Antibody substitutions at the surface of ribosomal protein uL22

The starting design is an antibody Fv modelled against a largely helical patch of large ribosomal subunit protein uL22 from an Omnitrophica bacterium. Nothing here is measured: every structure and every outcome is a prediction.

Target sequence: MVSRSIARYIRVSTRKTGNVLDLVRGLPVVKAESVLDTINKRPAIYIKRALRSAVDSAEKKSKLTPADLYISMVKADKGPSLKRYRAASMGRATMIKHRTTHITLELDKIKRPEVKTIKEEARNKAKVKPQKVKIRKTSSKKEGA

Starting design: VH: QVQLQESGPGLVKPSETLSLTCTVSGFSLEFSMLHWVRQAPGKGLEWLGVIIPDILTLYNTPFTSRLTISVDTSKNQFSLKLSSVTAADTAVYYCAREESSGSLHWGQGTLVTVSS VL: EIVLTQSPDFQSVTPKEKVTITCRASQSVHNLLHWYQQKPDQSPKLLIKHASTLQSGIPSRFSGSGSGTDFTLTINSLEAEDAATYYCQQSAMLSTTFGQGTKLEIK

Residues are numbered sequentially along each chain. Heavy-chain Phe31 lies against target Asn19 and Asp22, while heavy-chain Ile52, Ile55 and Leu56 meet target Leu23, Ile39 and Thr38. Target Lys31 touches heavy-chain Met33, forms a salt bridge with heavy-chain Glu98, and hydrogen-bonds to the backbone of light-chain Ser91 and Met93. Light-chain His30 and Leu32 sit by target Val30, and light-chain Leu94 covers target Val35 and Thr38.

Each mutant is compared with the parent sequence, meaning the best design so far.

Problem: Do heavy-chain Met33→Phe and Asp54→Arg together render the antibody less effective at binding the target?

Solution: No, it is predicted to be about equally effective, and the parent sequence stays. As the pose shifts, heavy-chain position 33 trades target Lys31 for Val35, and heavy-chain Phe31 picks up target Leu23. Arg54, like the aspartate, only grazes target Lys41. The packing seems rearranged without being improved.

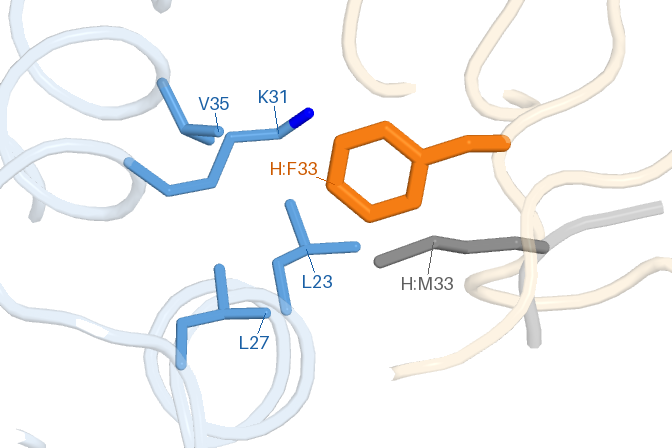
Heavy-chain Met33→Phe, with the old side chain in gray, the new one in orange, and target Leu23, Leu27, Lys31 and Val35 in blue. Throughout, dashed lines are the polar contacts of just the one model drawn; a bond that most other predictions lack is treated as absent in the text.

Problem: Is heavy-chain Leu58→Asp beneficial, detrimental or neutral?

Solution: Detrimental, in the prediction. The leucine has no stable contact with the target, yet the mutant cannot be placed with confidence. Lost contacts do not explain this; a new charge may disturb the neighboring loop.

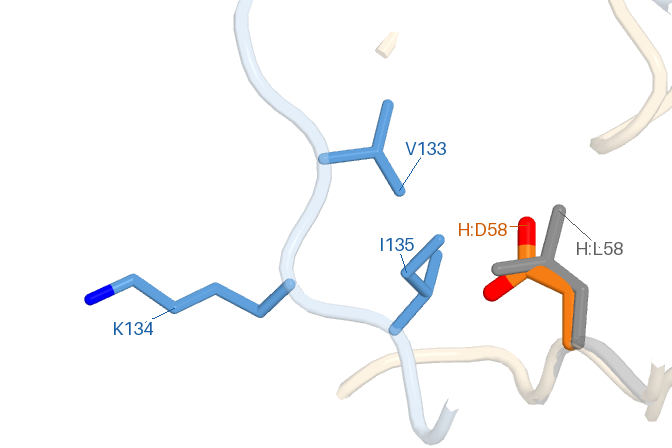
Heavy-chain Leu58→Asp, overlaid on the parent pose with target Val133, Lys134 and Ile135.

Problem: Is binding diminished in the light-chain Leu32→Tyr mutant?

Solution: Yes, predicted binding is diminished. The leucine rests on target Pro28 and Val30, a good match for a compact hydrophobic side chain. With tyrosine, no reliable pose emerges, perhaps because its longer, polar-tipped ring fits this patch poorly.

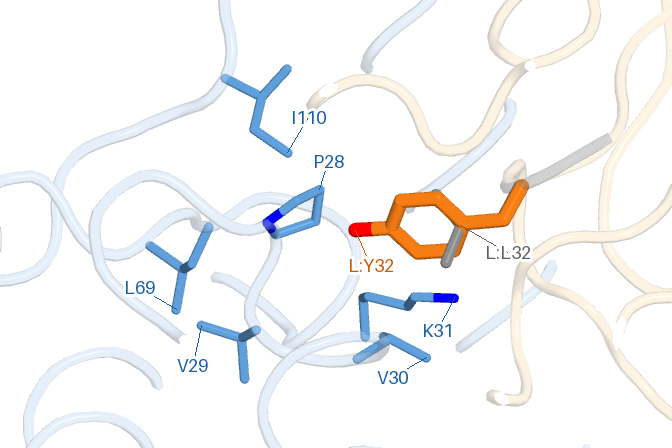
Light-chain Leu32→Tyr, overlaid on the parent pose near target Pro28, Val29, Val30 and Lys31.

Problem: Does heavy-chain Asp54→Arg alone make the antibody a less effective binder?

Solution: No, it is modelled as about equally effective, and the substitution is not kept. In a different pose, a faint contact with target Lys41 gives way to a faint one with target Asn19. Reversing the charge probably matters little because neither side chain engages firmly.

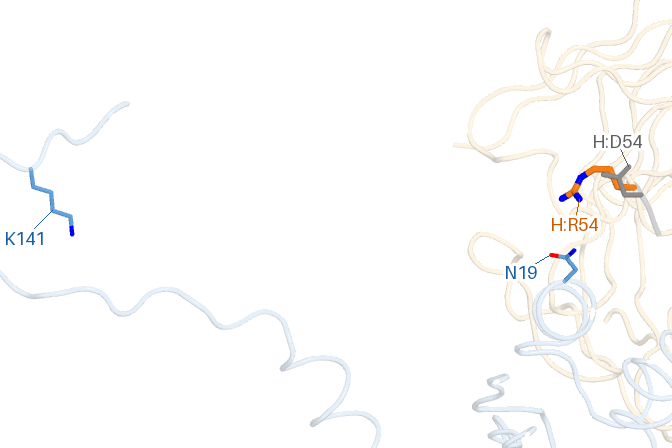
Heavy-chain Asp54→Arg with target Asn19 and Lys141.

Problem: Which label fits light-chain Gln27→Leu: beneficial, detrimental or neutral?

Solution: Neutral, as computed, so the parent sequence stands. The pose moves, but neither residue keeps in contact with the target. The added hydrophobic surface apparently has nothing to bury itself against.

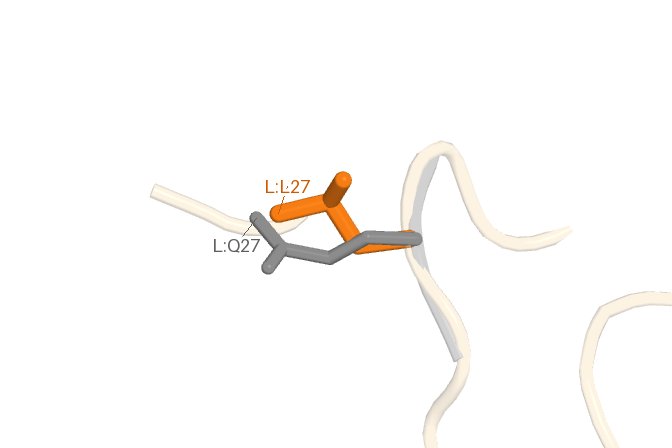
Light-chain Gln27→Leu, with the parent overlaid on the new pose and no target residue close enough to draw.

Problem: Does the light-chain Leu32→Arg mutant show diminished binding?

Solution: Yes, and the predicted loss is large. The leucine's packing against target Pro28 and Val30 gives way to an uncertain pose. A long, charged side chain is costly to bury against nonpolar residues, which may be why arginine fares even worse than tyrosine.

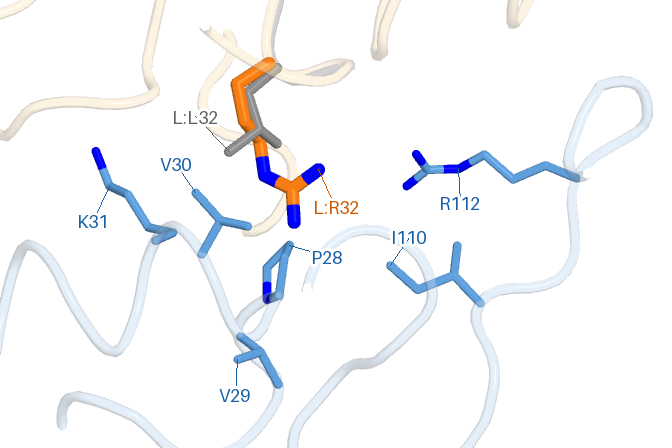
Light-chain Leu32→Arg, overlaid on the parent pose near target Pro28, Val30, Lys31 and Arg112.

Problem: Does light-chain Ser91→Arg leave the antibody less effective at binding?

Solution: Yes, far less effective, according to the prediction. The serine's backbone hydrogen-bonds to target Lys31, and the mutant has no dependable pose. Although arginine has the same backbone, its bulk and positive charge could crowd and repel the lysine.

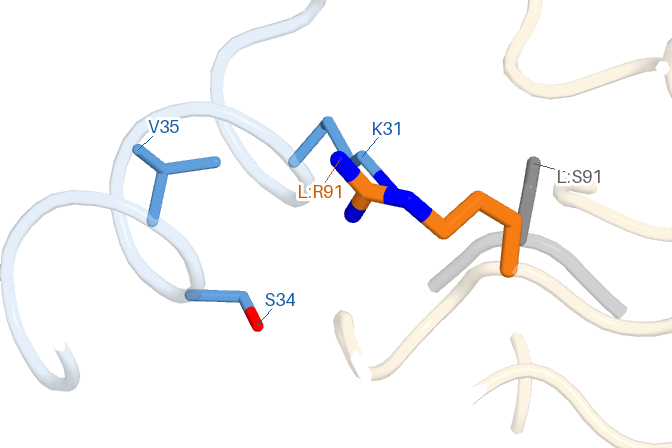
Light-chain Ser91→Arg, overlaid on the parent pose with target Lys31, Ser34 and Val35.

Problem: Taken together, are heavy-chain Pro53→Trp and Thr57→Leu beneficial, detrimental or neutral?

Solution: They are predicted to be strongly detrimental. Neither original residue steadily touches the target, so direct contacts do not explain why the pose becomes uncertain. Both border heavy-chain Ile52, Ile55 and Leu56 in CDR-H2 and may help shape that loop, but neither substitution can be blamed alone.

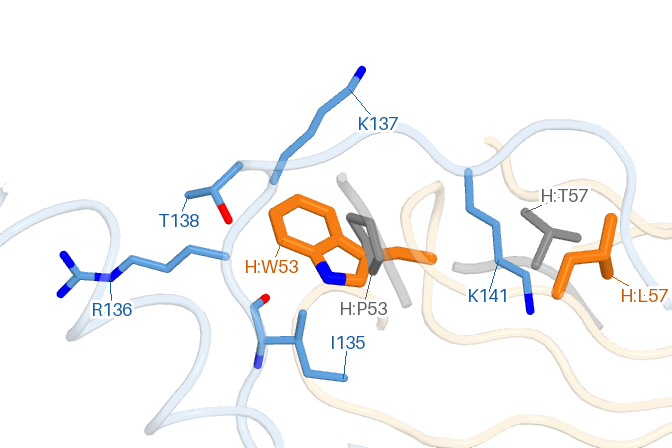
Heavy-chain Pro53→Trp and Thr57→Leu with target Ile135, Arg136, Lys137, Thr138 and Lys141.

Problem: Is binding diminished when heavy-chain Asp54→Glu is combined with light-chain Met93→Ile?

Solution: No, predicted binding is enhanced, and both substitutions enter the parent sequence. Heavy-chain position 54 loses its glancing contact with target Lys41, while light-chain Ile93 keeps the backbone hydrogen bond to target Lys31. The pose is different, but these contacts do not explain the gain or show which substitution supplies it.

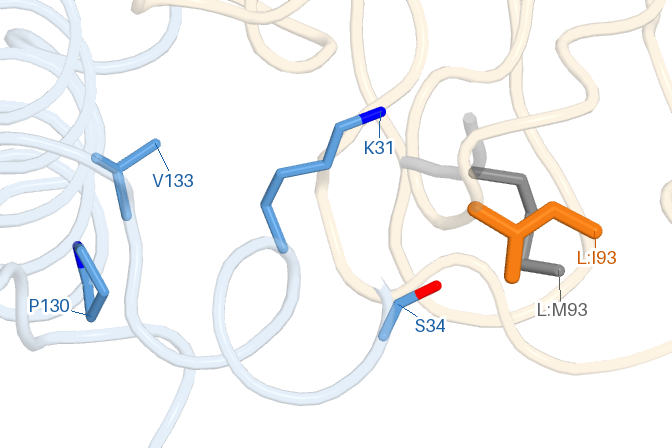
Light-chain Met93→Ile with target Lys31, Ser34, Pro130 and Val133.

Problem: Which label suits light-chain Thr53→Asn with Ser91→Gln: beneficial, detrimental or neutral?

Solution: Detrimental, by a wide computed margin. Light-chain Thr53 has no lasting target contact, whereas Ser91 bonds through its backbone to target Lys31. The mutant cannot be placed reliably. Crowding at position 91 would fit the earlier arginine result, though Asn53 may also contribute.

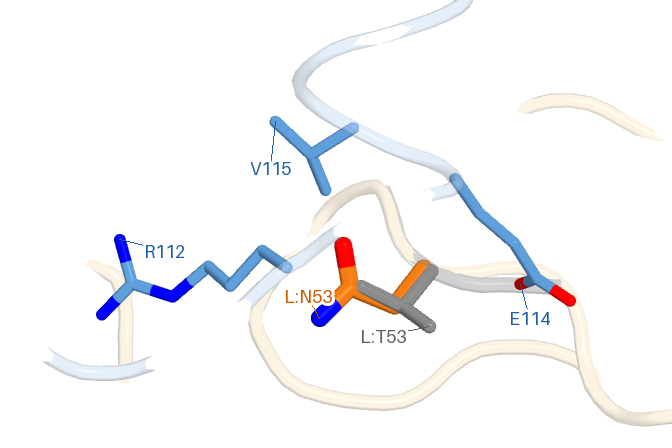
Light-chain Thr53→Asn, overlaid on the parent pose with target Arg112, Glu114 and Val115.

Problem: Does heavy-chain Glu98→His render the antibody less effective at binding?

Solution: Yes, it is expected to be far less effective. The glutamate forms the salt bridge with target Lys31, and without it no convincing pose is found. Histidine is mostly uncharged at neutral pH, so it presumably leaves the lysine without a countercharge.

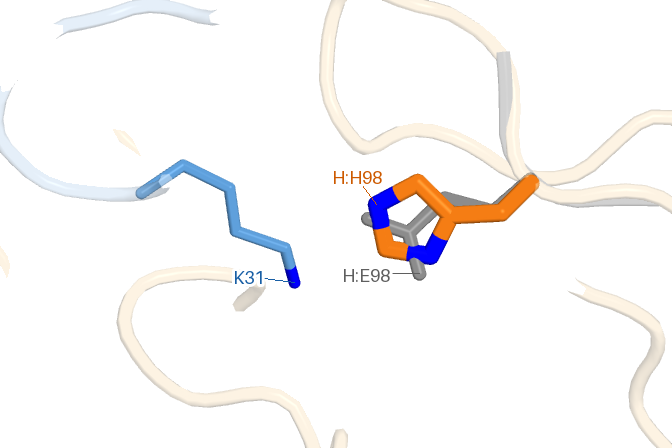
Heavy-chain Glu98→His, overlaid on the parent pose with target Lys31.

Problem: Is heavy-chain Ser100→Asp beneficial, detrimental or neutral?

Solution: Detrimental, in the model. The serine brushes target Gly26, Leu27 and Pro28, while the aspartate holds no steady contact. The shifted pose adds a backbone hydrogen bond between light-chain Leu94 and target Ser34, which apparently does not compensate. A short, negative side chain may find no partner on this target loop.

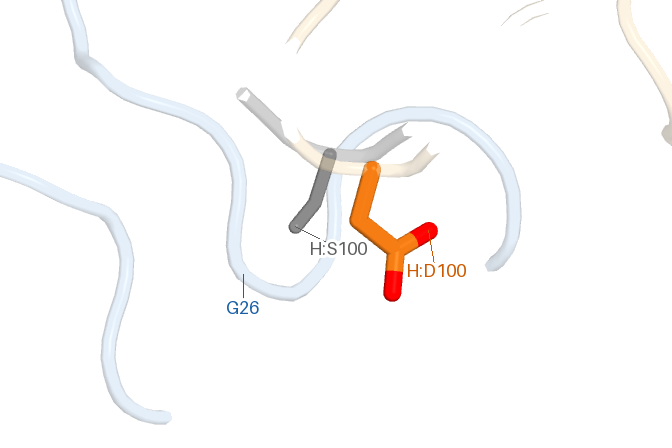
Heavy-chain Ser100→Asp with target Gly26.

Problem: Is binding diminished in the heavy-chain Ser100→Lys mutant?

Solution: No, it is predicted to be enhanced, and this mutant becomes the parent sequence. Where serine only skims target Gly26, Leu27 and Pro28, lysine, in a different pose, hydrogen-bonds to the backbone of target Asp22, Leu23 and Arg25. These lie where a helix ends, a place that typically exposes carbonyl oxygens. Such a site would welcome an ammonium group and disfavor aspartate, which fits both results.

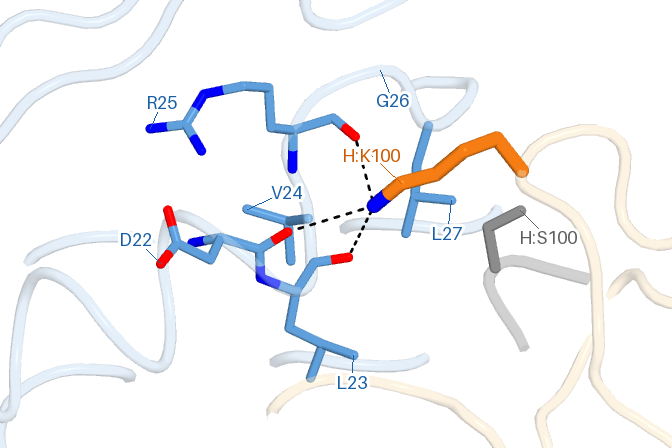
Heavy-chain Ser100→Lys with target Asp22 through Leu27.

Problem: Do heavy-chain Glu54→Asp and light-chain Ile93→Arg make the antibody less effective at binding?

Solution: No, it is computed to be about equally effective, so Glu54 and Ile93 stay. The pose shifts, but before and after, heavy-chain position 54 only grazes target Lys41, and light-chain position 93 only grazes target Lys31 and Ser34. Such loose contacts may leave room for varied side chains.

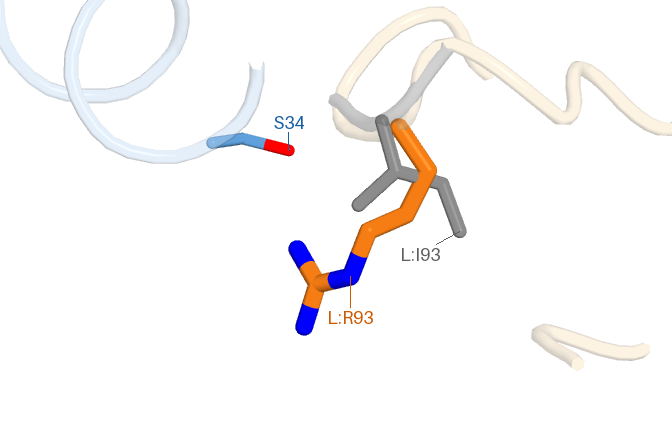
Light-chain Ile93→Arg with target Ser34, the parent overlaid on the new pose.

Problem: Which label fits heavy-chain Phe31→Asn: beneficial, detrimental or neutral?

Solution: Beneficial, by prediction, and it joins the parent sequence. The phenylalanine lies against target Asn19 and Asp22, whereas asparagine, in a changed pose, keeps only Asp22. The contacts alone do not explain the gain, but a small amide may suit this polar surface better than a hydrophobic ring.

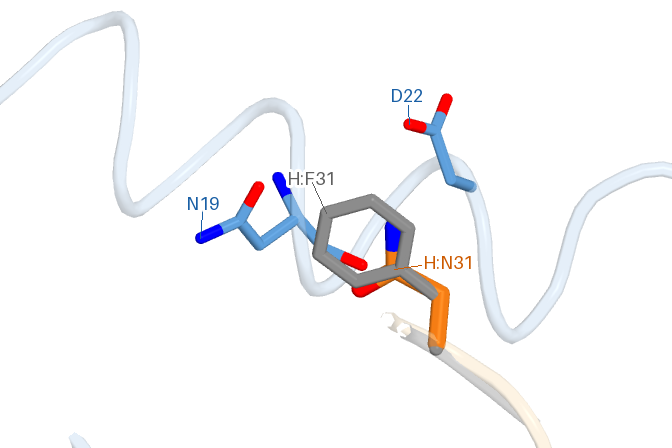
Heavy-chain Phe31→Asn with target Asn19 and Asp22, the parent overlaid on the new pose.

Problem: Is binding diminished in the light-chain His30→Tyr mutant?

Solution: No, predicted binding is about the same, and the parent sequence is retained. Both rings rest on target Val30 despite a shift in pose, which suggests that either covers it adequately.

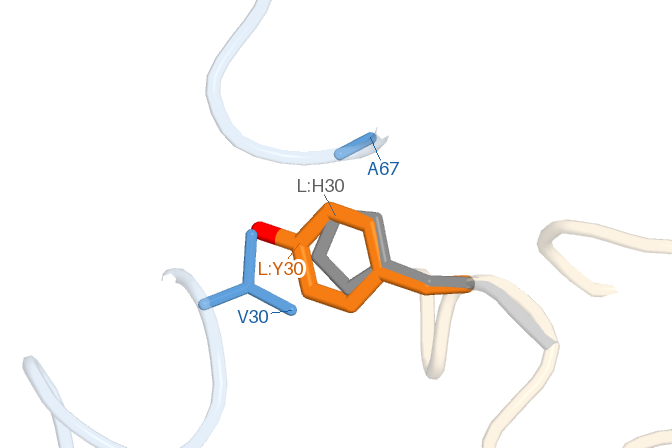
Light-chain His30→Tyr with target Val30 and Ala67, the parent overlaid on the new pose.

The best design in the series carries heavy-chain Phe31→Asn, Asp54→Glu and Ser100→Lys with light-chain Met93→Ile. It is predicted to bind far better than the starting design, and its interface is modelled with confidence.

Final design: VH: QVQLQESGPGLVKPSETLSLTCTVSGFSLENSMLHWVRQAPGKGLEWLGVIIPEILTLYNTPFTSRLTISVDTSKNQFSLKLSSVTAADTAVYYCAREEKSGSLHWGQGTLVTVSS VL: EIVLTQSPDFQSVTPKEKVTITCRASQSVHNLLHWYQQKPDQSPKLLIKHASTLQSGIPSRFSGSGSGTDFTLTINSLEAEDAATYYCQQSAILSTTFGQGTKLEIK

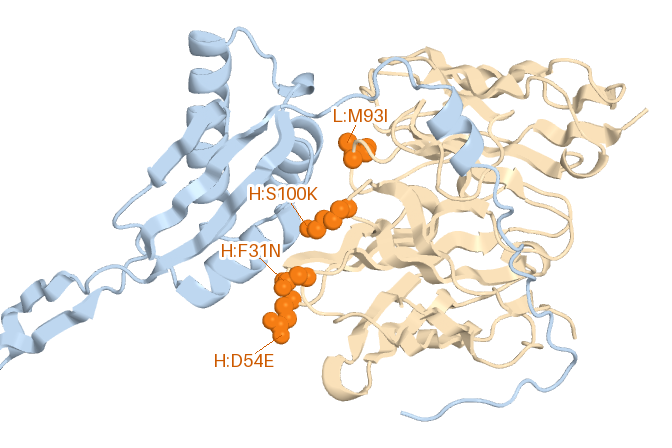
The whole final complex, with the target in pale blue, the antibody in pale orange, and side chains that differ from the start as orange spheres.

What does this target want from a binder? The predictions favor an interface built around target Lys31, with an acidic partner at heavy-chain Glu98, a backbone hydrogen bond from a small residue at light-chain Ser91, and a compact hydrophobic neighbor at light-chain Leu32, which lies against the lysine in the final model. They also favor a long, positive donor at heavy-chain Lys100 to reach the backbone of target Asp22, Leu23 and Arg25, and a small polar residue at heavy-chain Asn31 beside target Asp22.

Hydrophobic packing completes the modelled interface: heavy-chain Met33 and Ile52 on target Leu23, heavy-chain Ile55 and Leu56 around target Ile39 and Thr38, and light-chain Leu94 on target Val35 and Thr38. Of these, only Met33 is varied here. At light-chain position 30, histidine and tyrosine serve about equally against target Val30.

The predictions argue against losing the charge of heavy-chain Glu98, enlarging light-chain Ser91, putting tyrosine or arginine at light-chain position 32, and placing aspartate at heavy-chain position 58 or 100. They also disfavor heavy-chain Pro53→Trp paired with Thr57→Leu, so even positions with no steady hold on the target call for care.